Reading a minibinder's interface with an antibiotic biosynthesis monooxygenase

The target is an antibiotic biosynthesis monooxygenase from Gammaproteobacteria, possibly one domain of it. All structures and binding outcomes here are computed, and none comes from an experiment.

Target sequence: MIIVHGIIPIKAAQRDKALDLARVMSEATQTEDGCISYEFYVGLRDPNTLILLQEWENMEALAGHLRTDHMRVFLDELPNVLAGQVMTRRYAVQAEPEPAKETGSPPPIIH

Starting design: MISQELWNELVDLALEVVDKNMSAEEIEEELKKMFEEFNLDSPKEVRSAIFYFRFLLLQLADDDAMREVAQDFQQLLKELEEKEKEKEEQ

Predicted complex (target, then binder):
């Protein structure tokens, strides 16, 4: 399973357009083969920051997503609404026998 | 908006970059060949293709590699915008 986490800063003046682009992109993407989940979220502290969380079965599914027409359309419009650089992080997740369980949670990230 | 054929070539290159850990120079050479093959004469089309390619890399690679590559492409975009102005004046 592959997880992609994106942080997308949007212009306040273009917020409605950005949210519409995100809705259209999400609706189209959720129908793709190998899409486990694909959703945009709005930050509570900064409502002009979009968080994109994606879950794909494998690299083939992610590669297929990148080839779609709705990806091409989304990227054609995205520069018009961006306030800064997109930041992303990709994770490859593979199930393994668990080592001895630790009792602590990771500390929360506070900014 | 770029053609579907060019889009597919950009995706293929982005996947190859990650698979082979290509250098910025190798990537630039491949992009230049691709733009010539698809007869991209407009700096606007080239700028769009580079923006798309940078975003594709962001989906596929980790942050350190993406930052270095993204910075190189930001400079390339600036140079291409200047060339677009020159072509329009001719």
């Amino acid at each position: 399973m592959i997880i992609v986490h994106g942080i997308i800063p949007i212009k306040a003046a273009q917020r409605d357009k950005a949210l519409d682009l995100a809705r259209v992109m999400s609706e189209a993407t959720q129908t793709e083969d190998g899409c486990i989940s694909y959703e945009f979220y709005v930050g509570l502290r900064d409502p002009n920051t979009l968080i994109l969380l994606q879950e794909w079965e494998n690299m083939e599914a992610l590669a297929g997503h990148l080839r779609t027409d709705h990806m091409r359309v989304f990227l054609d419009e995205l520069p018009n609404v961006l306030a800064g650089q997109v930041m992303t992080r990709r994770y490859a997740v593979q199930a393994e026998p668990e080592p001895a369980k630790e009792t602590g949670s990771p500390p929360p990230i506070i900014h | 908006m770029i053609s579907q054929e060019l889009w597919n070539e950009l995706v293929d290159l982005a996947l190859e970059v990650v698979d082979k850990n290509m250098s910025a120079e190798e990537i630039e050479e491949e992009l230049k060949k691709m733009f010539e093959e698809f007869n991209l004469d407009s700096p606007k089309e080239v700028r769009s293709a580079i923006f798309y390619f940078r975003f594709l890399l962001l989906q596929l690679a980790d942050d350190d590699a993406m930052r270095e590559v993204a910075q190189d492409f930001q400079q390339l975009l600036k140079e291409l915008e200047e060339k677009e102005k020159e072509k329009e004046e001719q």

This 90-residue minibinder sits mainly on its first and third helices. Helix 1 follows the target's helical surface from Ala63 to Leu75, while helix 3 covers target Leu66, Leu75 and Pro79 and reaches the strand around Thr88. The start is the first working design. Below, edited residues are always the binder's, and their contact partners are the target's.

Leu15 in helix 1 rests on Ala63, and loop residue Asp63 grazes Arg89. Is a colleague right that Leu15Met/Asp63Glu binds more poorly than the working design?

Result: Yes, predicted binding is weaker. Met15 keeps Ala63, Glu63 brushes Arg90 and Tyr91, and binder Ala61 gains a backbone hydrogen bond to Arg90. These contacts do not explain the loss.

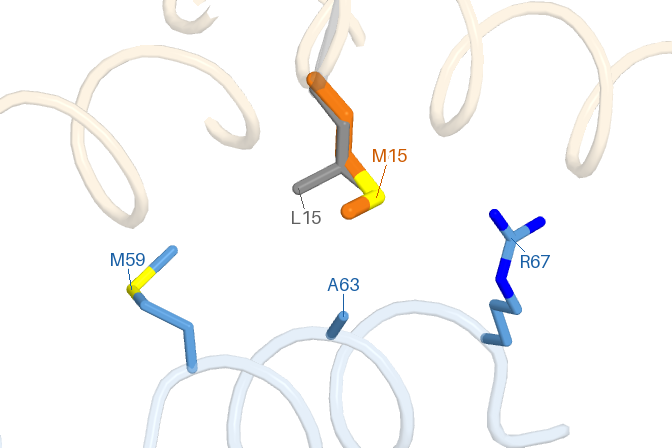
Leu15Met near target Met59, Ala63 and Arg67, with the old side chain gray, the new one orange and target residues blue. In every panel, a dashed line is a polar contact in that particular model; some don't hold up in repeat predictions, and the text doesn't count them.

Ile2, near the amino terminus, lies against Arg72 and hydrogen-bonds to it through the backbone, while Leu15 meets Ala63. What happens with Ile2Val/Leu15Ile?

Result: Predicted binding stays put. Val2 keeps both interactions, as expected for a similar side chain, and Ile15 only skims Ala63 and Arg67.

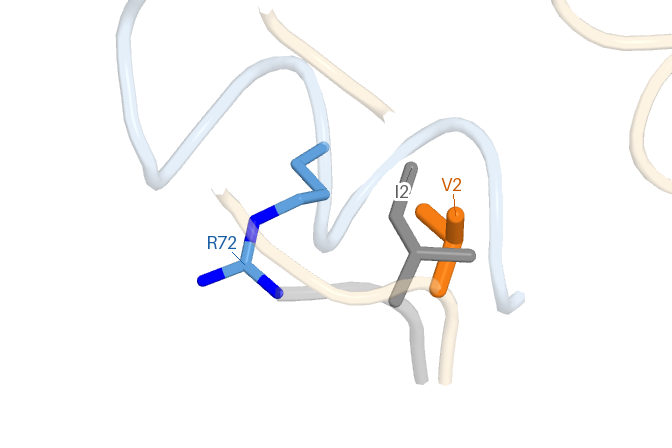
Ile2Val beside target Arg72.

Asn8 in helix 1 grazes Arg67, and Leu58 in helix 3 meets Thr88 through packing and a backbone hydrogen bond. Would Asn8Thr/Leu58Ala hold the target more firmly?

Result: No, about as firmly in the model. Thr8 remains peripheral, and Ala58 reaches Thr88 without the hydrogen bond, suggesting that leucine's bulk is dispensable.

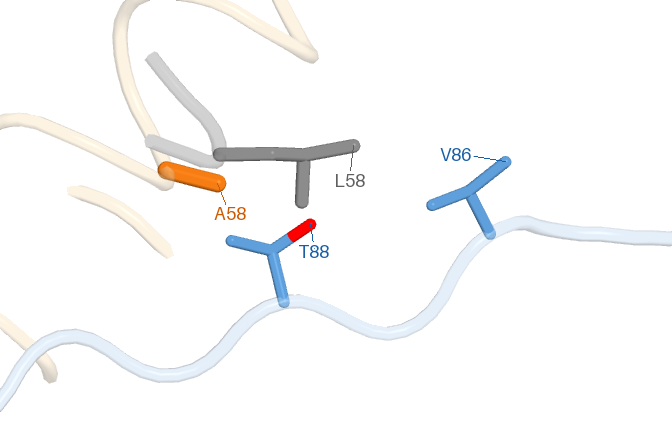
Leu58Ala near target Val86 and Thr88.

Terminal Met1 covers Val73 and Asp76, and Asp63 lies near Arg89. Would ordering Met1Lys/Asp63Tyr give a better binder?

Result: No, a worse one is predicted. Lys1 retains only Asp76, and Tyr63 finds no lasting partner. Losing a negative charge near arginine may contribute.

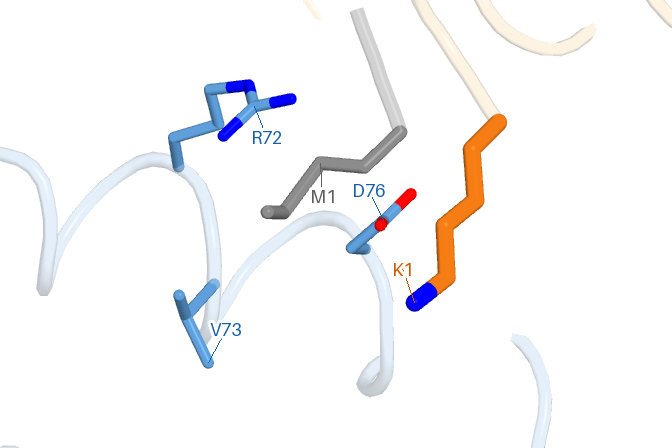
Met1Lys with target Arg72, Val73 and Asp76.

Ile2 holds Arg72, Asn8 skims Arg67, Phe55 in helix 3 covers Met71, Leu75 and Val86, and Met66 in helix 4 grazes Thr88. Would Ile2Tyr/Asn8Met/Phe55Val/Met66Thr hurt the grip?

Result: No, computed binding holds steady. Tyr2 loosens, Val55 keeps only Leu75, and Thr66 loses contact. Met8 now lies against Arg67, which may partly compensate.

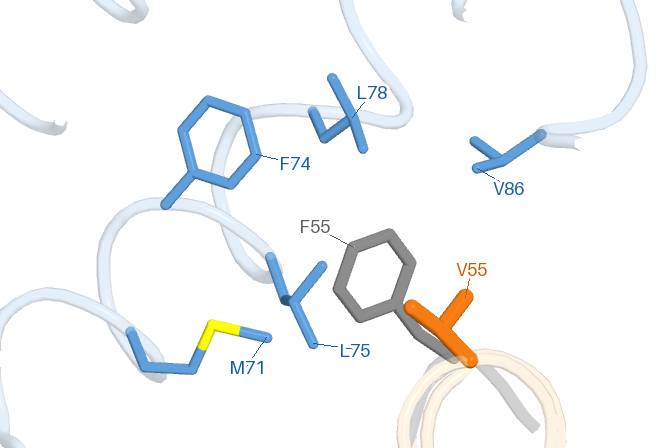
Phe55Val among target Met71, Phe74, Leu75, Leu78 and Val86.

Val11 in helix 1 meets Leu66 and Arg67, and Gln59 in helix 3 touches Leu66 and hydrogen-bonds to Gln54. Asn8 and Asp63 graze Arg67 and Arg89 respectively. Does Asn8Ser/Val11Ile/Gln59Met/Asp63His gain or lose affinity?

Result: It loses predicted affinity. Ser8 and Ile11 keep their partners, Met59 trades its hydrogen bond for contact with Val4, and His63 touches nothing consistently. Lost polar contacts may matter, and Asp63 is again replaced in a weaker mutant.

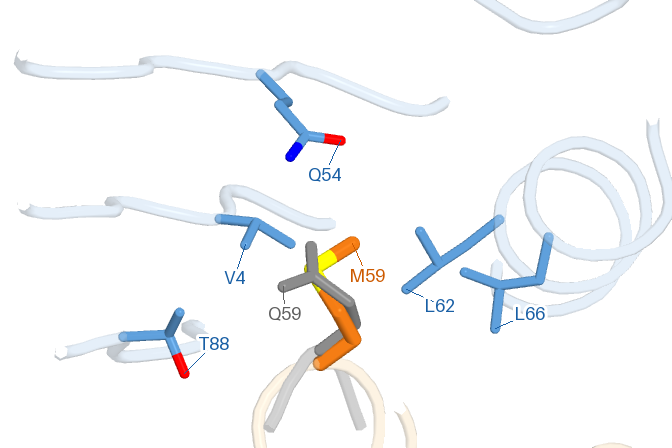
Gln59Met among target Val4, Gln54, Leu62, Leu66 and Thr88.

Val11 meets Leu66 and Arg67, neighboring Asp12 forms a salt bridge with Arg67, and Phe51 in helix 3 covers Pro79 and Leu82. Is it true that Val11Phe/Asp12Glu/Phe51Met binds more poorly?

Result: Yes, according to the prediction. Phe11 adds Ala63, but Glu12 loses the salt bridge and Met51 merely brushes Leu75 and Pro79. A flexible methionine probably covers this nonpolar patch less well than a ring.

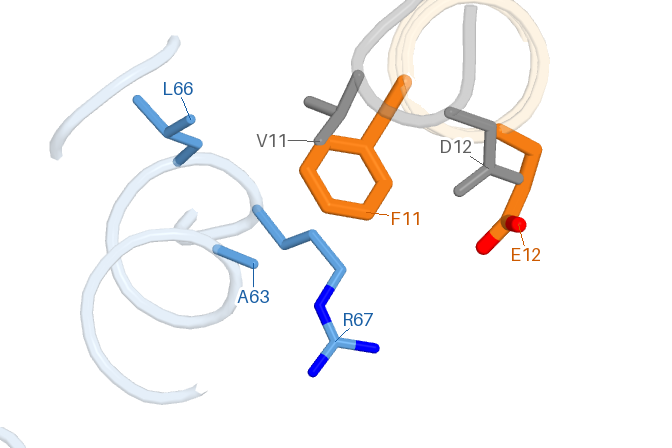
Val11Phe and Asp12Glu near target Ala63, Leu66 and Arg67.

Gln4 in helix 1 hydrogen-bonds to Arg72, Gln59 meets Gln54 and Leu66, and loop residue Asp62 has no regular partner. What does Gln4Met/Gln59Thr/Asp62Pro do to binding?

Result: Predicted binding increases, and this becomes the working design. Met4 lies on Asp69 and Arg72, Thr59 touches Leu62 and Leu66 while hydrogen-bonding to Thr88, and Pro62 grazes Arg90. Binder Arg54 gains a hydrogen bond to the Val86 backbone, and binder Asp64 a salt bridge with Arg89. Short threonine and rigid proline may seat the binder against the strand, though no edit is isolated.

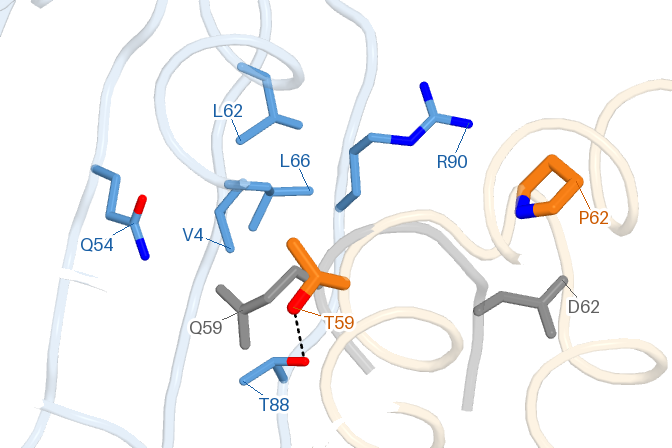
Gln59Thr and Asp62Pro with target Val4, Gln54, Leu62, Leu66, Thr88 and Arg90.

Asn8 skims Arg67, while Val11 rests on both Leu66 and Arg67. Would Asn8Asp/Val11Asp hold on more firmly?

Result: No, far less firmly in the model. Both aspartates pair with Arg67, but position 11 leaves Leu66, and binder Trp7 loses its hydrogen bond to the Leu66 backbone. Putting charge against a nonpolar surface likely costs more than the salt bridges return.

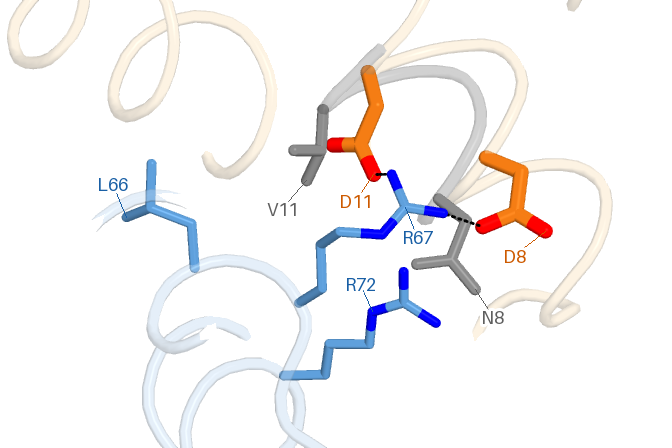
Val11Asp and Asn8Asp near target Leu66, Arg67 and Arg72.

In helix 3, Arg54 hydrogen-bonds to Gln85 and the Val86 backbone, Leu56 rests on Leu66, and Leu58 skims the strand. Would Arg54Val/Leu56Val/Leu58Thr be a better binder to order?

Result: No, it is predicted to be worse. Val54 loses contact, Val56 and Thr58 only brush Leu66 and Thr88 respectively, and binder Thr59 loses its bonds to Thr88. The shorter side chains probably lack the necessary reach.

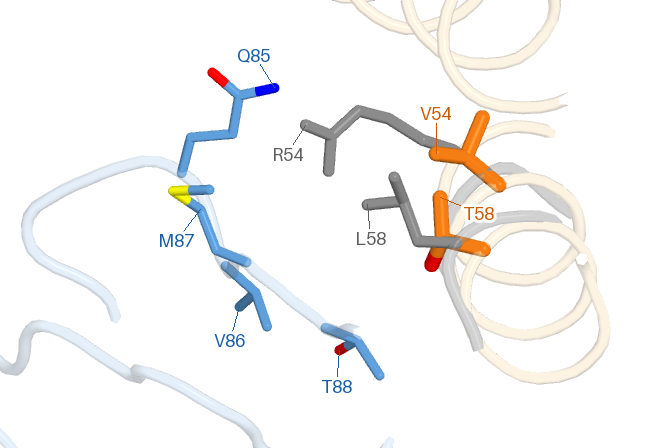
Leu58Thr and Arg54Val along target Gln85, Val86, Met87 and Thr88.

Leu15 now grazes Ala63 and Arg67, Arg54 bonds to Gln85 and Val86, and loop residue Ala61 skims Arg90. Would Leu15Glu/Arg54Asn/Ala61Gly harm the grip?

Result: Yes, computed binding weakens greatly. Glu15 pairs with Arg67 and Gly61 stays near Arg90, but Asn54 has no partner and binder Phe55 leaves Val86 and Thr88. Losing arginine's hold on the strand is a plausible cause.

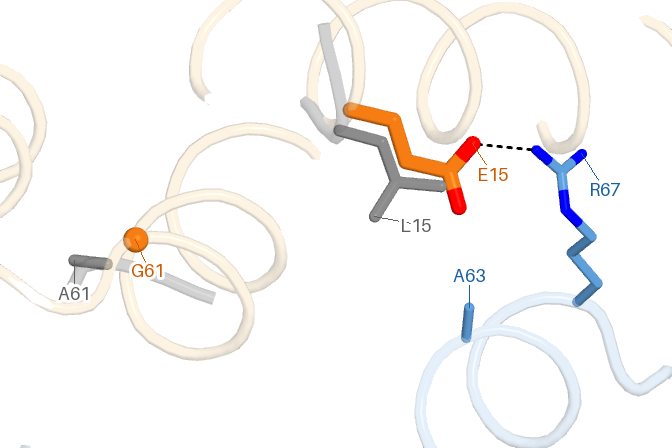
Leu15Glu and Ala61Gly, shown with target Ala63 and Arg67.

Phe51 covers Pro79 and Leu82, neighboring Tyr52 meets Leu75 and hydrogen-bonds to Asp76, and Ala61 skims Arg90. Which way does affinity move with Phe51Pro/Tyr52Gln/Ala61Lys?

Result: Predicted affinity falls sharply. Pro51 loses contact, Gln52 keeps only Leu75, and Lys61 remains marginal. Proline removes the aromatic cover and may also distort helix 3.

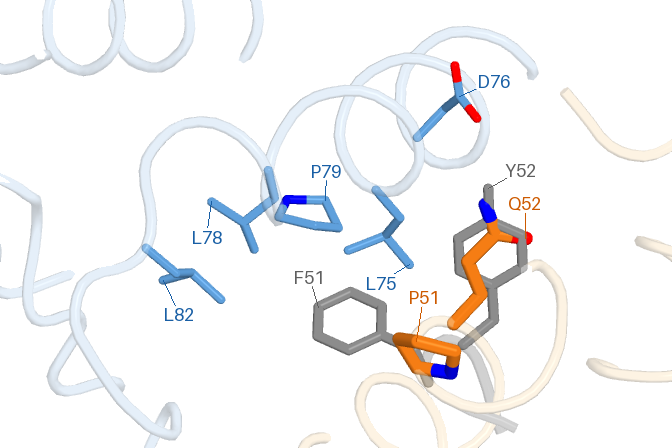
Tyr52Gln and Phe51Pro beside target Leu75, Asp76, Leu78, Pro79 and Leu82.

Met1 lies on Arg72, Val73 and Asp76, Val11 meets Leu66 and Arg67, and Leu15 grazes Ala63 and Arg67. Is a colleague right to expect poorer binding from Met1Ile/Val11Tyr/Leu15Met?

Result: No, modelled binding is comparable. Ile1 keeps its partners, Tyr11 adds Ala63, and Met15 loses contact. Binder Asp12 loses its salt bridge while binder Lys44 gains one with Asp76, so the changes may cancel.

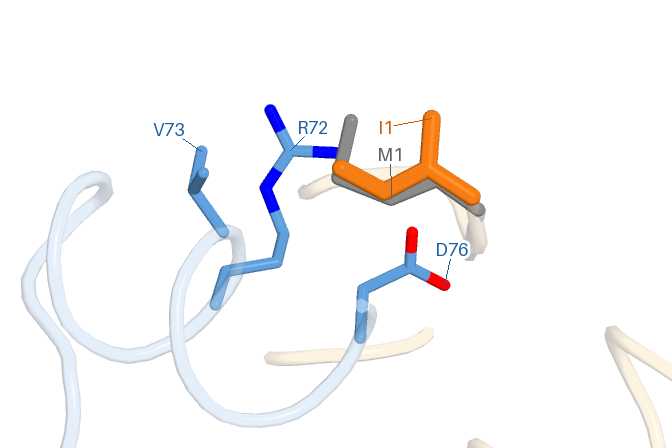
Met1Ile with target Arg72, Val73 and Asp76.

Ile2 bonds through its backbone to Arg72. Trp7 in helix 1 hydrogen-bonds to the Leu66 backbone and touches Leu66, Arg67, Met71, Arg72 and Leu75. What happens with Ile2Val/Trp7His?

Result: Predicted binding increases, and both edits enter the working design. Both hydrogen bonds survive, His7 still meets Arg67, Met71 and Arg72, and binder Phe51 gains Leu75 and Leu78, although binder Thr59 loses its backbone bond to Thr88. Ile2Val appeared earlier in a neutral mutant, so the smaller ring, still able to donate a hydrogen bond, is the likelier contributor.

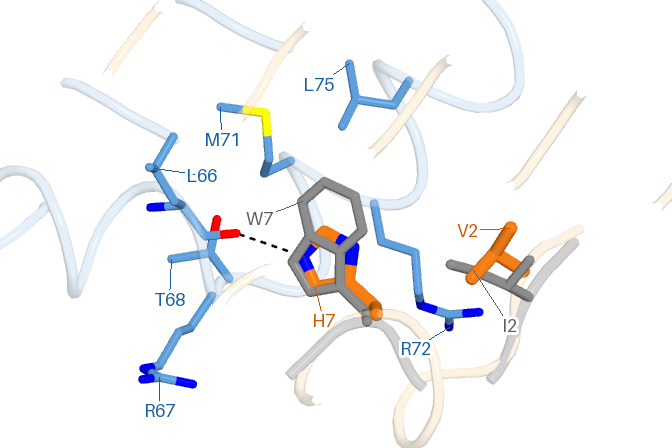
Trp7His and Ile2Val with target Leu66, Arg67, Thr68, Met71, Arg72 and Leu75.

Met1 covers Arg72, Val73 and Asp76, and Ala24 in helix 2 has no partner. Tyr52 bonds to the Arg72 backbone and touches Leu75 and Asp76, while Leu56 meets Leu66. Would Met1Gly/Ala24Lys/Tyr52Ser/Leu56Ile hold more firmly?

Result: Yes, more firmly in the model, and all four edits carry forward. Gly1 just brushes Asp76, Lys24 makes no contact, Ser52 keeps Leu75, and Ile56 spans Leu66 and Leu75. Removing tyrosine may let isoleucine settle between the leucines, but the contacts only partly explain the gain.

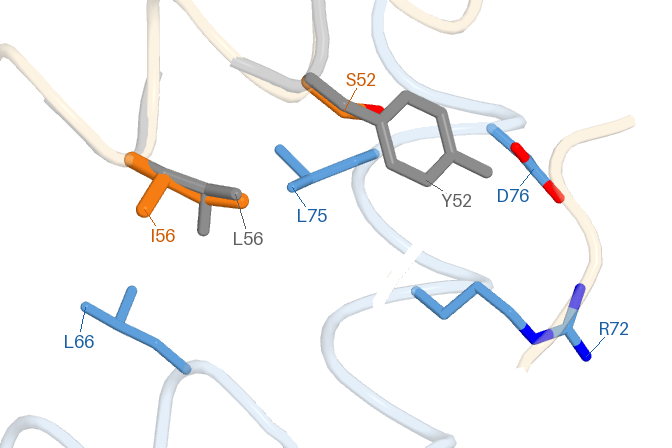
Tyr52Ser and Leu56Ile near target Leu66, Arg72, Leu75 and Asp76.

Gly1 grazes Asp76, Val2 makes backbone bonds to Arg72 and Asp76, and His7 bonds to Leu66 amid Arg67, Met71 and Arg72. The binder's own Arg67, in helix 4, bonds to the Thr88 backbone beside like-charged Arg89. Would ordering Gly1Met/Val2Ile/His7Asn/Arg67Glu give a better binder?

Result: No, an equivalent one is predicted. Met1 regains its packing, Ile2 keeps Arg72, and Asn7 keeps the Leu66 bond with less packing. Glu67 removes the like-charge pairing but loses the Thr88 bond, plausibly an even trade.

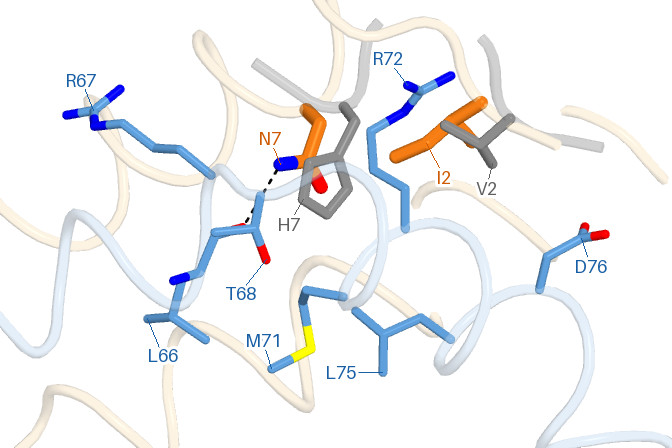
His7Asn and Val2Ile with target Leu66, Arg67, Thr68, Met71, Arg72, Leu75 and Asp76.

The best design overall carries Met1Gly/Ile2Val/Gln4Met/Trp7His/Ala24Lys/Tyr52Ser/Leu56Ile/Gln59Thr/Asp62Pro. It is predicted to bind far better than the start, with a confidently modelled interface.

Final design: GVSMELHNELVDLALEVVDKNMSKEEIEEELKKMFEEFNLDSPKEVRSAIFSFRFILLTLAPDDAMREVAQDFQQLLKELEEKEKEKEEQ

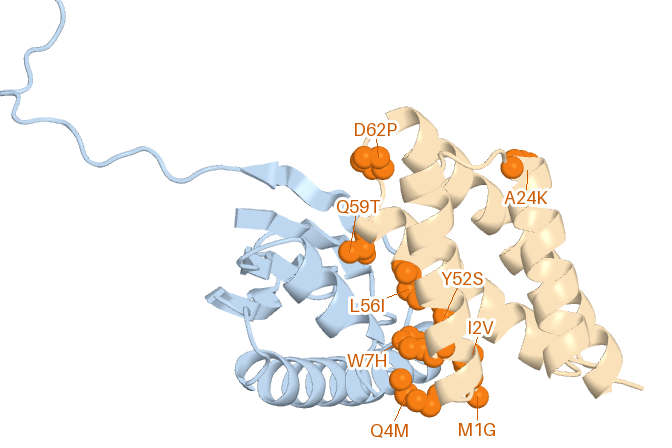
The final complex, with the target pale blue, the binder pale orange and side chains that differ from the start as orange spheres.

The predictions favor covering the target's nonpolar surface from Leu62 to Leu82, with polar contacts at its edges. On binder helix 3, that means phenylalanine at 51, isoleucine at 56 beside a small residue at 52, threonine at 59, and arginine at 54 to reach target Gln85 and Val86. Binder Phe55 adds broad packing, though one mutant tolerates valine there. On helix 1, they favor methionine at 4, a compact hydrogen-bond donor at 7 for the target's Leu66 backbone, and an uncharged, largely nonpolar residue at 11. Binder Asp12 and Asp64 complement target Arg67 and Arg89.

The predictions disfavor charge at binder position 11, proline or methionine at 51, short side chains at 54, and possibly replacement of Asp63, although each appears only alongside other edits. Extra salt bridges to target Arg67 do not make up for lost packing and hydrogen bonds in these models.